Designing a minibinder against bacterial nitrite reductase

The target is bacterial nitrite reductase: MIPVERIPHPGRGANFVDPENGPVWATSALGNANITLIGTDPEGHPDNAFKVVRILEGQGGGSLFIKTHPKSTNLWVDTPLNPASDKAQSVAVFDVNNLDAGYEVLPIAEWADLGPGPKRIVQPEYNMEGDEVWFSVWSGMEEESAIVIVDDKTRELKHVIKGDKIVTPTGKFNNYNTRNEVY

The starting binder is: SLDYSFLTEKERQMLADIQAGEKSQEEILDEYGDEDLFIALMMIYIEYEMGYFESDEEYLEELRRLN

This is the structural model for those sequences.
């Protein structure tokens, strides 16, 4: 059971309203494809508060980030640490108002049109307006990286920004502890 | 190609599957049944892929520490 005093941090999970269960906090997993939804509203939904109310199945394990925005109906889940190239090179997106329909997979790395080396899509981030979601396309050090910008409403490619040394935080996050504590 | 002969057969096979990028995490864990080894190999390989090791020998030394 998750302790009641551990309020979800904005960068480690996603808050939204599940039409069925009310306000929830969602977190994805490194070790499996589960996306766990935990109730967050003790006043309006006391029976759900701080309990697992739902588990979604994402496209796979190896997730680092999960994201939504107050003005969006999309829940974005990356899988950059998945050994399958197609999963590392794409993201899953759910409609928070229709979670039972499952996820759509968007081939973000393909849209970046970079060199032939391995690619990993990391860290969906919204712009201030909540109408664009930005993805880091991490490449090996000898190749260009990119940022892919997706229209949140249409889920279509909007822009690609290419550049040398666009380094995502994934490789630097928990560099020394990750080998002993990674999930 | 690098010399992985210091790894056990299981380690070499799992690393090869990780390098190939064709199997999901679930498929690898179902086949080998060793989540701790998988996580260790996957993270070392991702760091190599990302260029965080200064040389191939540094990467291989990190792999040697699995045993």
């Amino acid at each position: 059971m998750i302790p009641v005093e551990r309020i979800p941090h904005p960068g480690r999970g996603a808050n939204f309203v599940d039409p069925e269960n009310g306000p929830v906090w969602a977190t994805s997993a490194l070790g499996n494809a589960n996306i766990t939804l935990i109730g967050t509203d003790p006043e309006g939904h006391p029976d759900n508060a701080f309990k697992v109310v739902r588990i979604l199945e994402g496209q796979g394990g190896g997730s680092l980030f999960i994201k939504t925005h107050p003005k969006s109906t999309n829940l974005w889940v990356d899988t950059p640490l998945n050994p399958a190239s197609d999963k590392a090179q794409s993201v899953a997106v759910f409609d928070v108002n229709n979670l039972d329909a499952g996820y759509e997979v968007l081939p973000i790395a393909e849209w970046a049109d970079l060199g032939p080396g391995p690619k990993r899509i990391v860290q969906p981030e919204y712009n201030m307006e909540g109408d664009e979601v930005w993805f880091s396309v991490w490449s090996g050090m000898e190749e260009e990286s990119a940022i892919v910008i997706v229209d949140d409403k249409t889920r279509e490619l909007k822009h690609v920004i290419k550049g040398d040394k666009i380094v995502t935080p994934t490789g630097k996050f928990n560099n020394y502890n990750t080998r002993n504590e990674v999930y | 190609s690098l010399d992985y002969s210091f790894l056990t057969e299981k380690e070499r096979q799992m690393l090869a599957d990780i390098q190939a990028g064709e199997k999901s995490q679930e498929e690898i864990l179902d086949e080998y049944g060793d989540e701790d080894l998988f996580i260790a190999l996957m993270m070392i390989y991702i760091e190599y892929e990302m260029g965080y090791f200064e040389s191939d020998e540094e990467y291989l030394e990190e792999l040697r520490r699995l045993n």

Every structure and outcome here is a computed prediction, and none has been checked by experiment.

Variant 1 makes the change E49K. Binder E49, in helix 3, packs against target P118 and forms a salt bridge with R120. Does the binder now hold the target more or less avidly?

Result: Much less avidly, the prediction says, and the starting binder remains the working design. No reliable binding pose emerges, probably because lysine replaces attraction to R120 with repulsion.

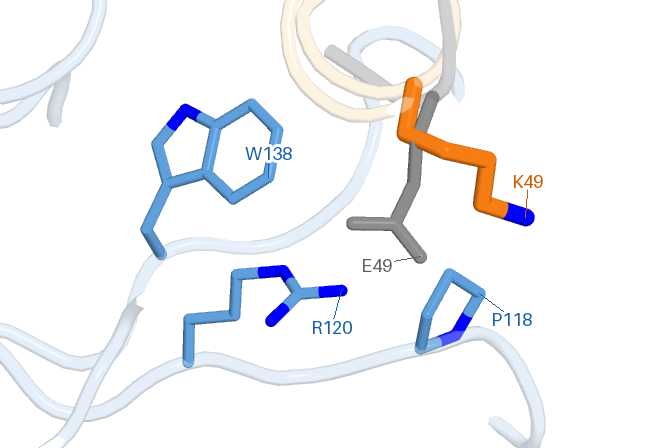
E49K near target P118, R120 and W138, with the old side chain gray, the new one orange and target residues blue. Here and below, any dashes link polar atoms that lie close in one sampled model; the text counts only contacts that most of the models share.

Variant 2 is L29F, in helix 2, where the leucine grazes target G31. Does this undermine the working design?

Result: Yes, predicted binding weakens and the pose becomes uncertain. A rigid ring may be too bulky so near the target's backbone.

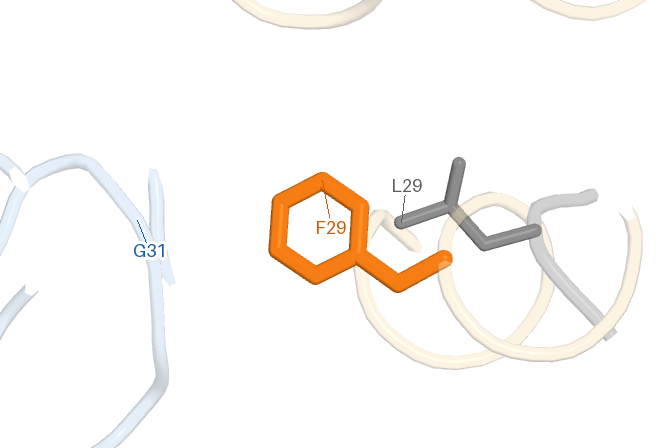
L29F beside target G31.

Variant 3 is I18T/E26D/I46M/E49D. Binder I18 and E26 brush target P83 and A33, respectively. I46 rests against target L81 and R120, and E49 pairs with R120. What does this set do to binding?

Result: It weakens predicted binding, leaving no dependable pose. Aspartate keeps the charge at 49 but may fall short of R120, though any of the four changes could be responsible.

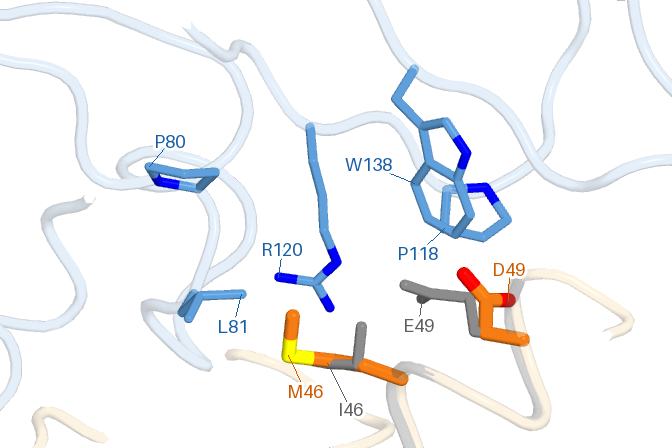
I46M/E49D near target L81, P118, R120 and W138.

Variant 4 is E62L, at a helix 4 position with no lasting target contact. Is binding more or less avid?

Result: Apparently neither; predicted binding is about the same, and the change is not kept. Leucine also makes no stable contact, which probably explains the indifference.

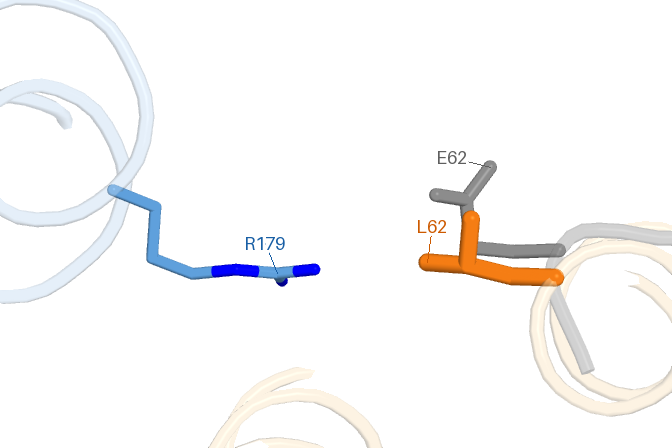
E62L with target R179.

Variant 5 is M42I, in helix 3, where the methionine lies against target P83. Does this undermine the working design?

Result: Yes, severely, according to the model, which finds no convincing pose. Isoleucine branches close to the backbone and may not follow the surface as flexible methionine can.

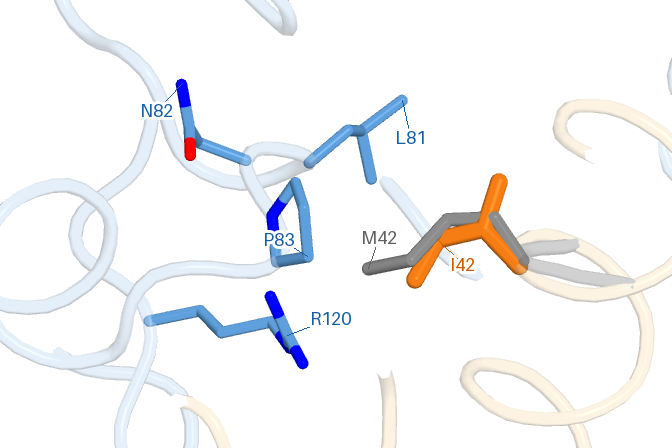
M42I near target L81, N82 and P83.

Variant 6 is Q13E/Q25P/L29I/I39V. Binder Q25, in helix 2, hydrogen-bonds to the backbone of target L30 and G62 and packs against G61 and P83. L29 skims target G31, while Q13 and I39 have no regular contact. What happens to binding?

Result: Predicted binding strengthens, and this becomes the working design. The pose shifts: P25 nestles against target G61, N82 and P83, I29 packs against G31, V39 just reaches P8 and L30, and E13 stays clear. Binder E26 and M43 gain packing with target N32 and P8, respectively, and E47 a salt bridge with R6. Binder G21 and K23 lose their backbone bonds to target S85 and A84, and I28 leaves P83. Closer packing along the target's loops may outweigh the lost hydrogen bonds, but no single change can take the credit.

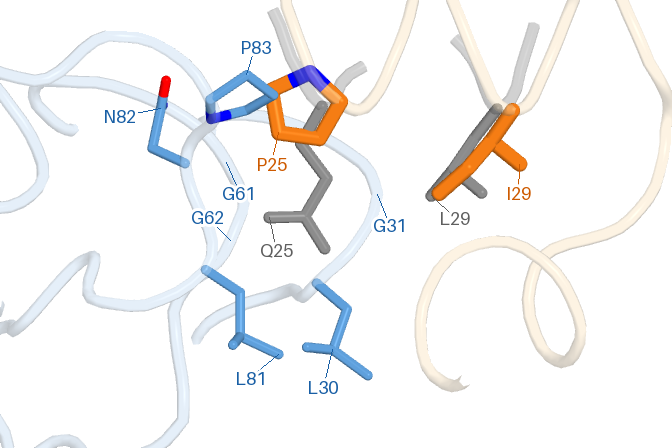
Q25P/L29I near target G31, G61, N82 and P83.

Variant 7 applies E49K to the new working design, whose E49 still touches target P118 and pairs with R120. Is binding more or less avid?

Result: Far less avid, by prediction, with no trustworthy pose. The shifted binder seems just as dependent on this charge pair.

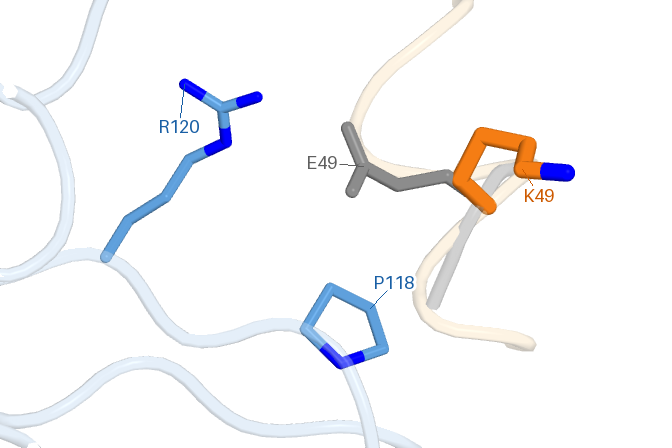
E49K beside target P118 and R120.

Variant 8 is M42L. The methionine now sits against both target L81 and P83. Does the change undermine the working design?

Result: Yes, predicted binding drops sharply and no clear pose remains. Leucine and isoleucine are both hydrophobic, so their failure suggests that methionine's long, unbranched shape matters.

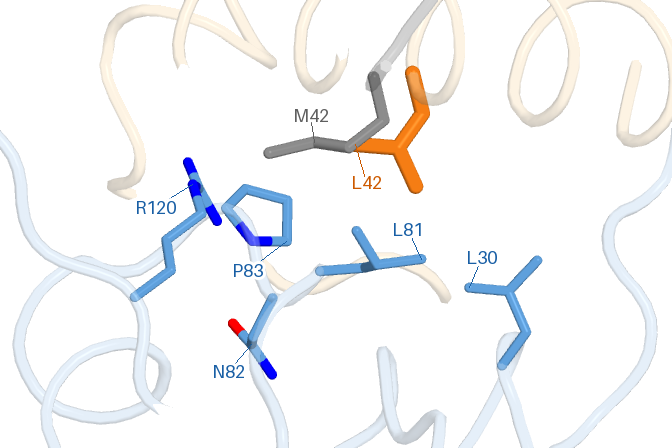
M42L near target L81, P83 and R120.

Variant 9 is M50W, in helix 3. The methionine packs among target P118, K119, R120, W138, S139 and G140, and shares a backbone hydrogen bond with M141. What does tryptophan do to binding?

Result: It greatly weakens predicted binding, and the pose is unresolved. So enclosed a site probably lacks room for a double ring.

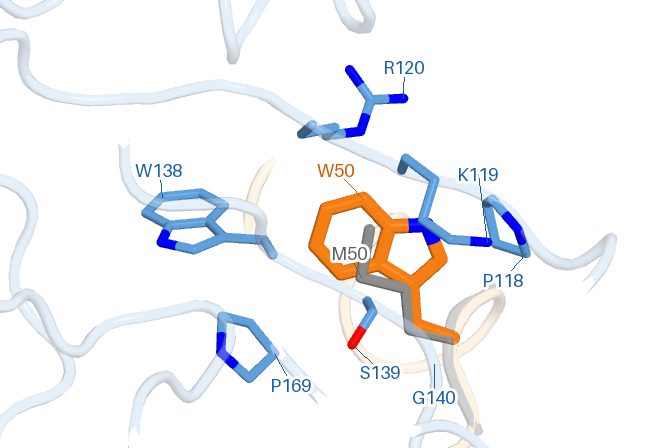
M50W among target P118, R120, W138 and S139.

Variant 10 is P25F/I29Y/M42W/F53M. Binder P25 contacts target G61, N82 and P83, I29 meets G31, M42 covers L81 and P83, and F53 grazes R6. Is binding more or less avid?

Result: Much less avid, the model suggests, and it cannot place the binder reliably. Three new aromatic side chains may crowd the interface, although their effects cannot be separated.

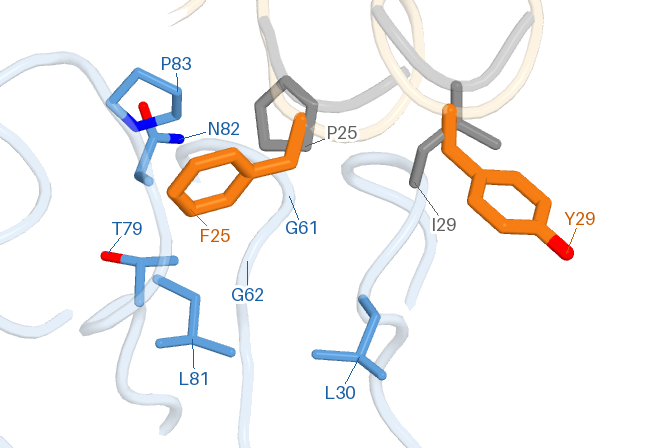
P25F/I29Y near target L30, G61, N82 and P83.

Variant 11 is F38Y, in helix 3, where the ring leans on target P83. Does this undermine the working design?

Result: Yes, binding is predicted to weaken. Y38 hydrogen-bonds to the backbone of target L81 in place of the P83 packing. Binder V39 gains packing with target L30, while M43 loses P8. The new bond may not repay the cost of taking a hydroxyl out of water.

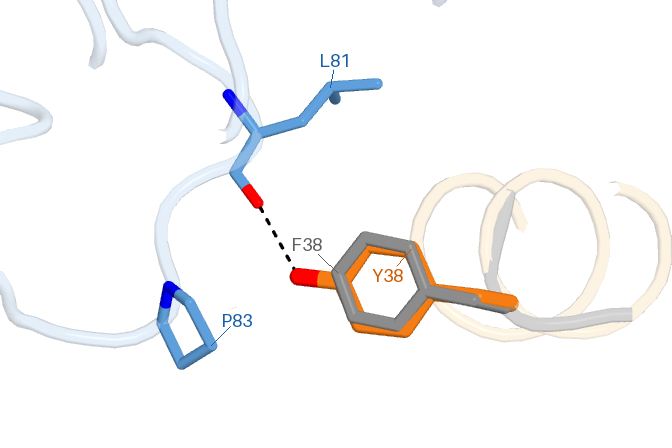
F38Y beside target L81 and P83.

Variant 12 is Y52T, in the loop after helix 3, where the tyrosine rests on target M141. What does this do to binding?

Result: It greatly strengthens predicted binding and joins the working design. T52 has no persistent target contact, while binder E26 gains a hydrogen bond to the backbone of target A33. The contacts do not fully explain the gain; perhaps the bulky ring hindered seating.

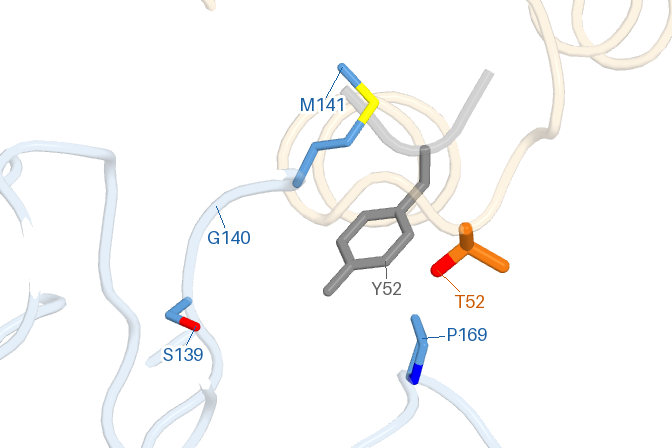
Y52T near target S139, G140 and M141.

Variant 13 puts E49K into this design, where E49 has a backbone hydrogen bond to target M141 alongside its P118 and R120 contacts. Is binding more or less avid?

Result: Far less avid in the prediction, without a credible pose. Improvements elsewhere apparently cannot offset a positive charge facing R120.

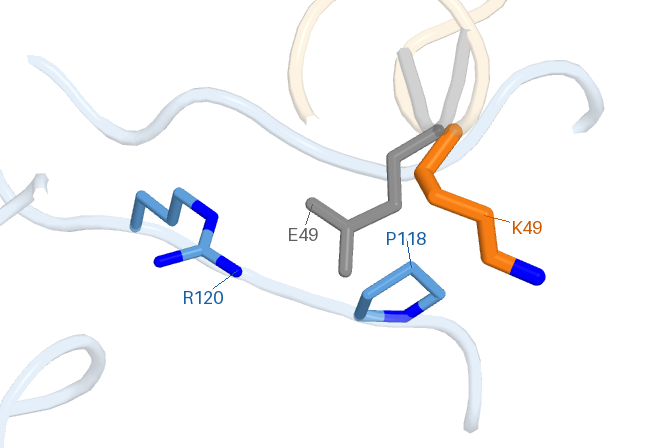
E49K beside target P118 and R120.

Variant 14 is E35D, in helix 3, where the glutamate lightly touches target L30 and G31. Does this undermine the working design?

Result: Yes, predicted binding falls steeply. The shorter D35 loses touch with the target and the pose moves. Binder I46 gains target F173, while E62 loses a salt bridge it had acquired with target R6. Glutamate's reach may help position the binder, but these contacts hardly explain so large a loss.

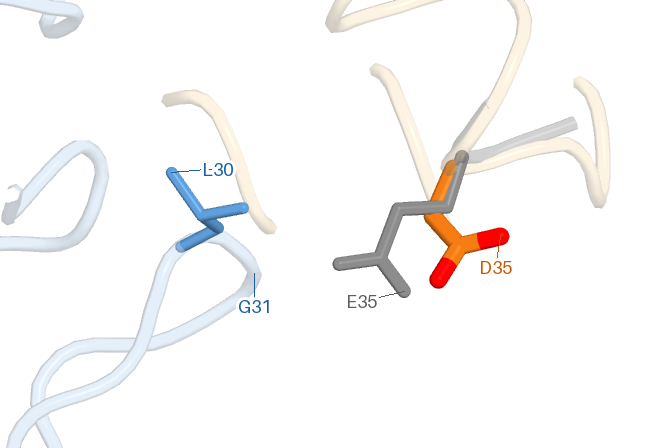
E35D near target L30 and G31.

Variant 15 is S24D, in the loop before helix 2, where the serine makes no sustained target contact. What happens to binding?

Result: Predicted binding strengthens greatly, and S24D is carried forward. D24 packs against target G60 and hydrogen-bonds to N82 and the backbone of G61. As the pose shifts, binder E26 trades its bond to target A33 for a backbone bond with G31, and F38 and V39 settle against target L30. The carboxylate likely anchors the binder to polar groups that serine did not engage. Binder E62 loses target R6 here too, so that salt bridge seems dispensable.

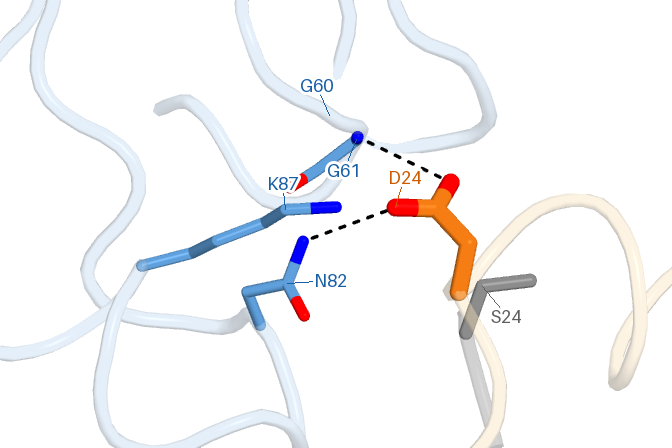
S24D near target G60, G61 and N82.

Variant 16 is I46Y, in helix 3, where the isoleucine fits against target L81, R120 and W138. Is binding more or less avid?

Result: Much less avid, as modelled. Y46 keeps those neighbors and adds target F173; binder P25 gains target G31, but V39 loses L30. The larger ring may disturb the fit, so extra contacts need not mean improvement.

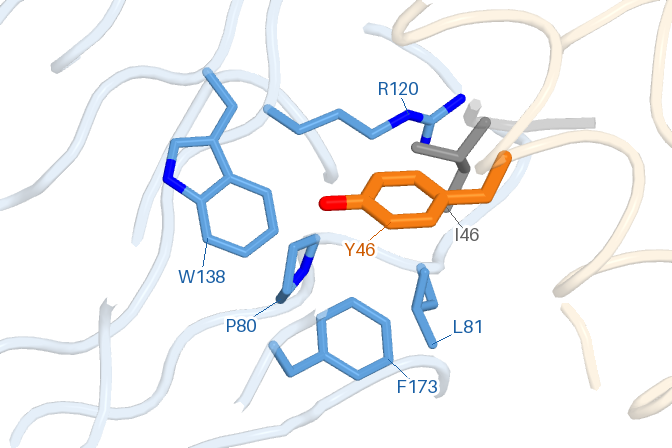
I46Y among target L81, R120, W138 and F173.

Variant 17 is E26T/M43A/I44V/E49M. Binder E26 engages target G31 and N32, M43 packs with L81 and F173, and E49 meets P118 and R120. I44 has no regular contact. Does this set undermine the working design?

Result: Yes, predicted binding suffers badly and no firm pose is found. Removing both the salt bridge and M43's hydrophobic bulk is a plausible cause, though neither is isolated.

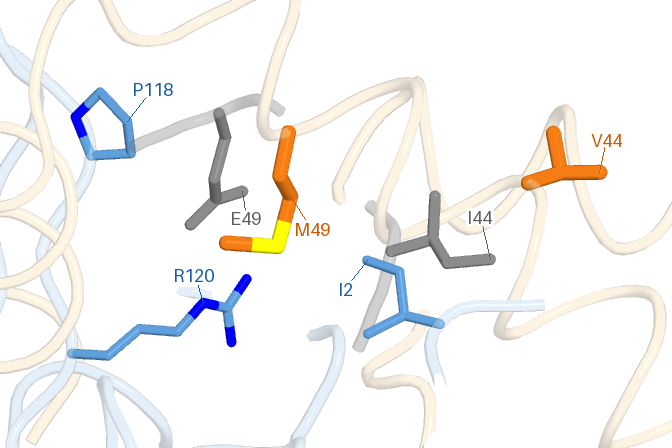
E49M/I44V with target I2, P118 and R120.

Variant 18 is K23N/I46R/E47A/R65E. Binder K23 brushes target N82 and P83, I46 contacts L81, R120 and W138, and E47 and R65 have no lasting partners. What does this set do to binding?

Result: It weakens predicted binding greatly, leaving the pose undetermined. R46 would bring positive charge into a largely hydrophobic site beside target R120, but the other changes may contribute.

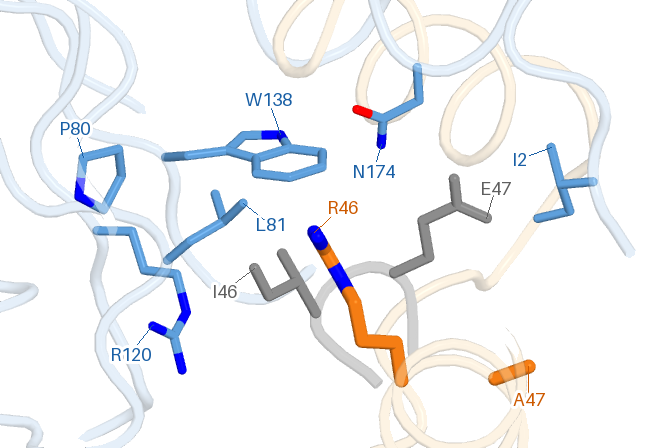
I46R/E47A near target L81, R120 and W138.

The best design is variant 15, which carries Q13E/S24D/Q25P/L29I/I39V/Y52T and is predicted, with a confidently modelled interface, to bind far better than the start: SLDYSFLTEKEREMLADIQAGEKDPEEIIDEYGDEDLFVALMMIYIEYEMGTFESDEEYLEELRRLN

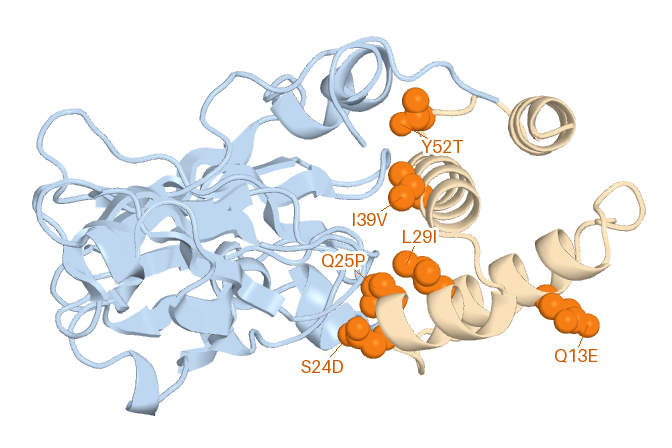
The final complex, with the target pale blue, the binder pale orange and side chains that differ from the start as orange spheres.

The predictions favor a binder with two contact regions. In and just before helix 2, D24 supplies hydrogen bonds to target G61 and N82, compact P25 and I29 lie against the target's loops, and E26 bonds through its backbone to target G31. Along helix 3, F38, V39, M42, M43 and I46 cover a hydrophobic surface formed by target L30, L81, P83, W138 and F173. Binder E49 provides the negative charge for target R120, and flexible M50 fits between target P118 and W138.

The predictions also favor glutamate over aspartate at binder position 35 and threonine over tyrosine at 52. They argue against positive charge facing target R120, branched replacements for binder M42, a hydroxyl on F38, and aromatic rings at binder positions 29, 46 and 50.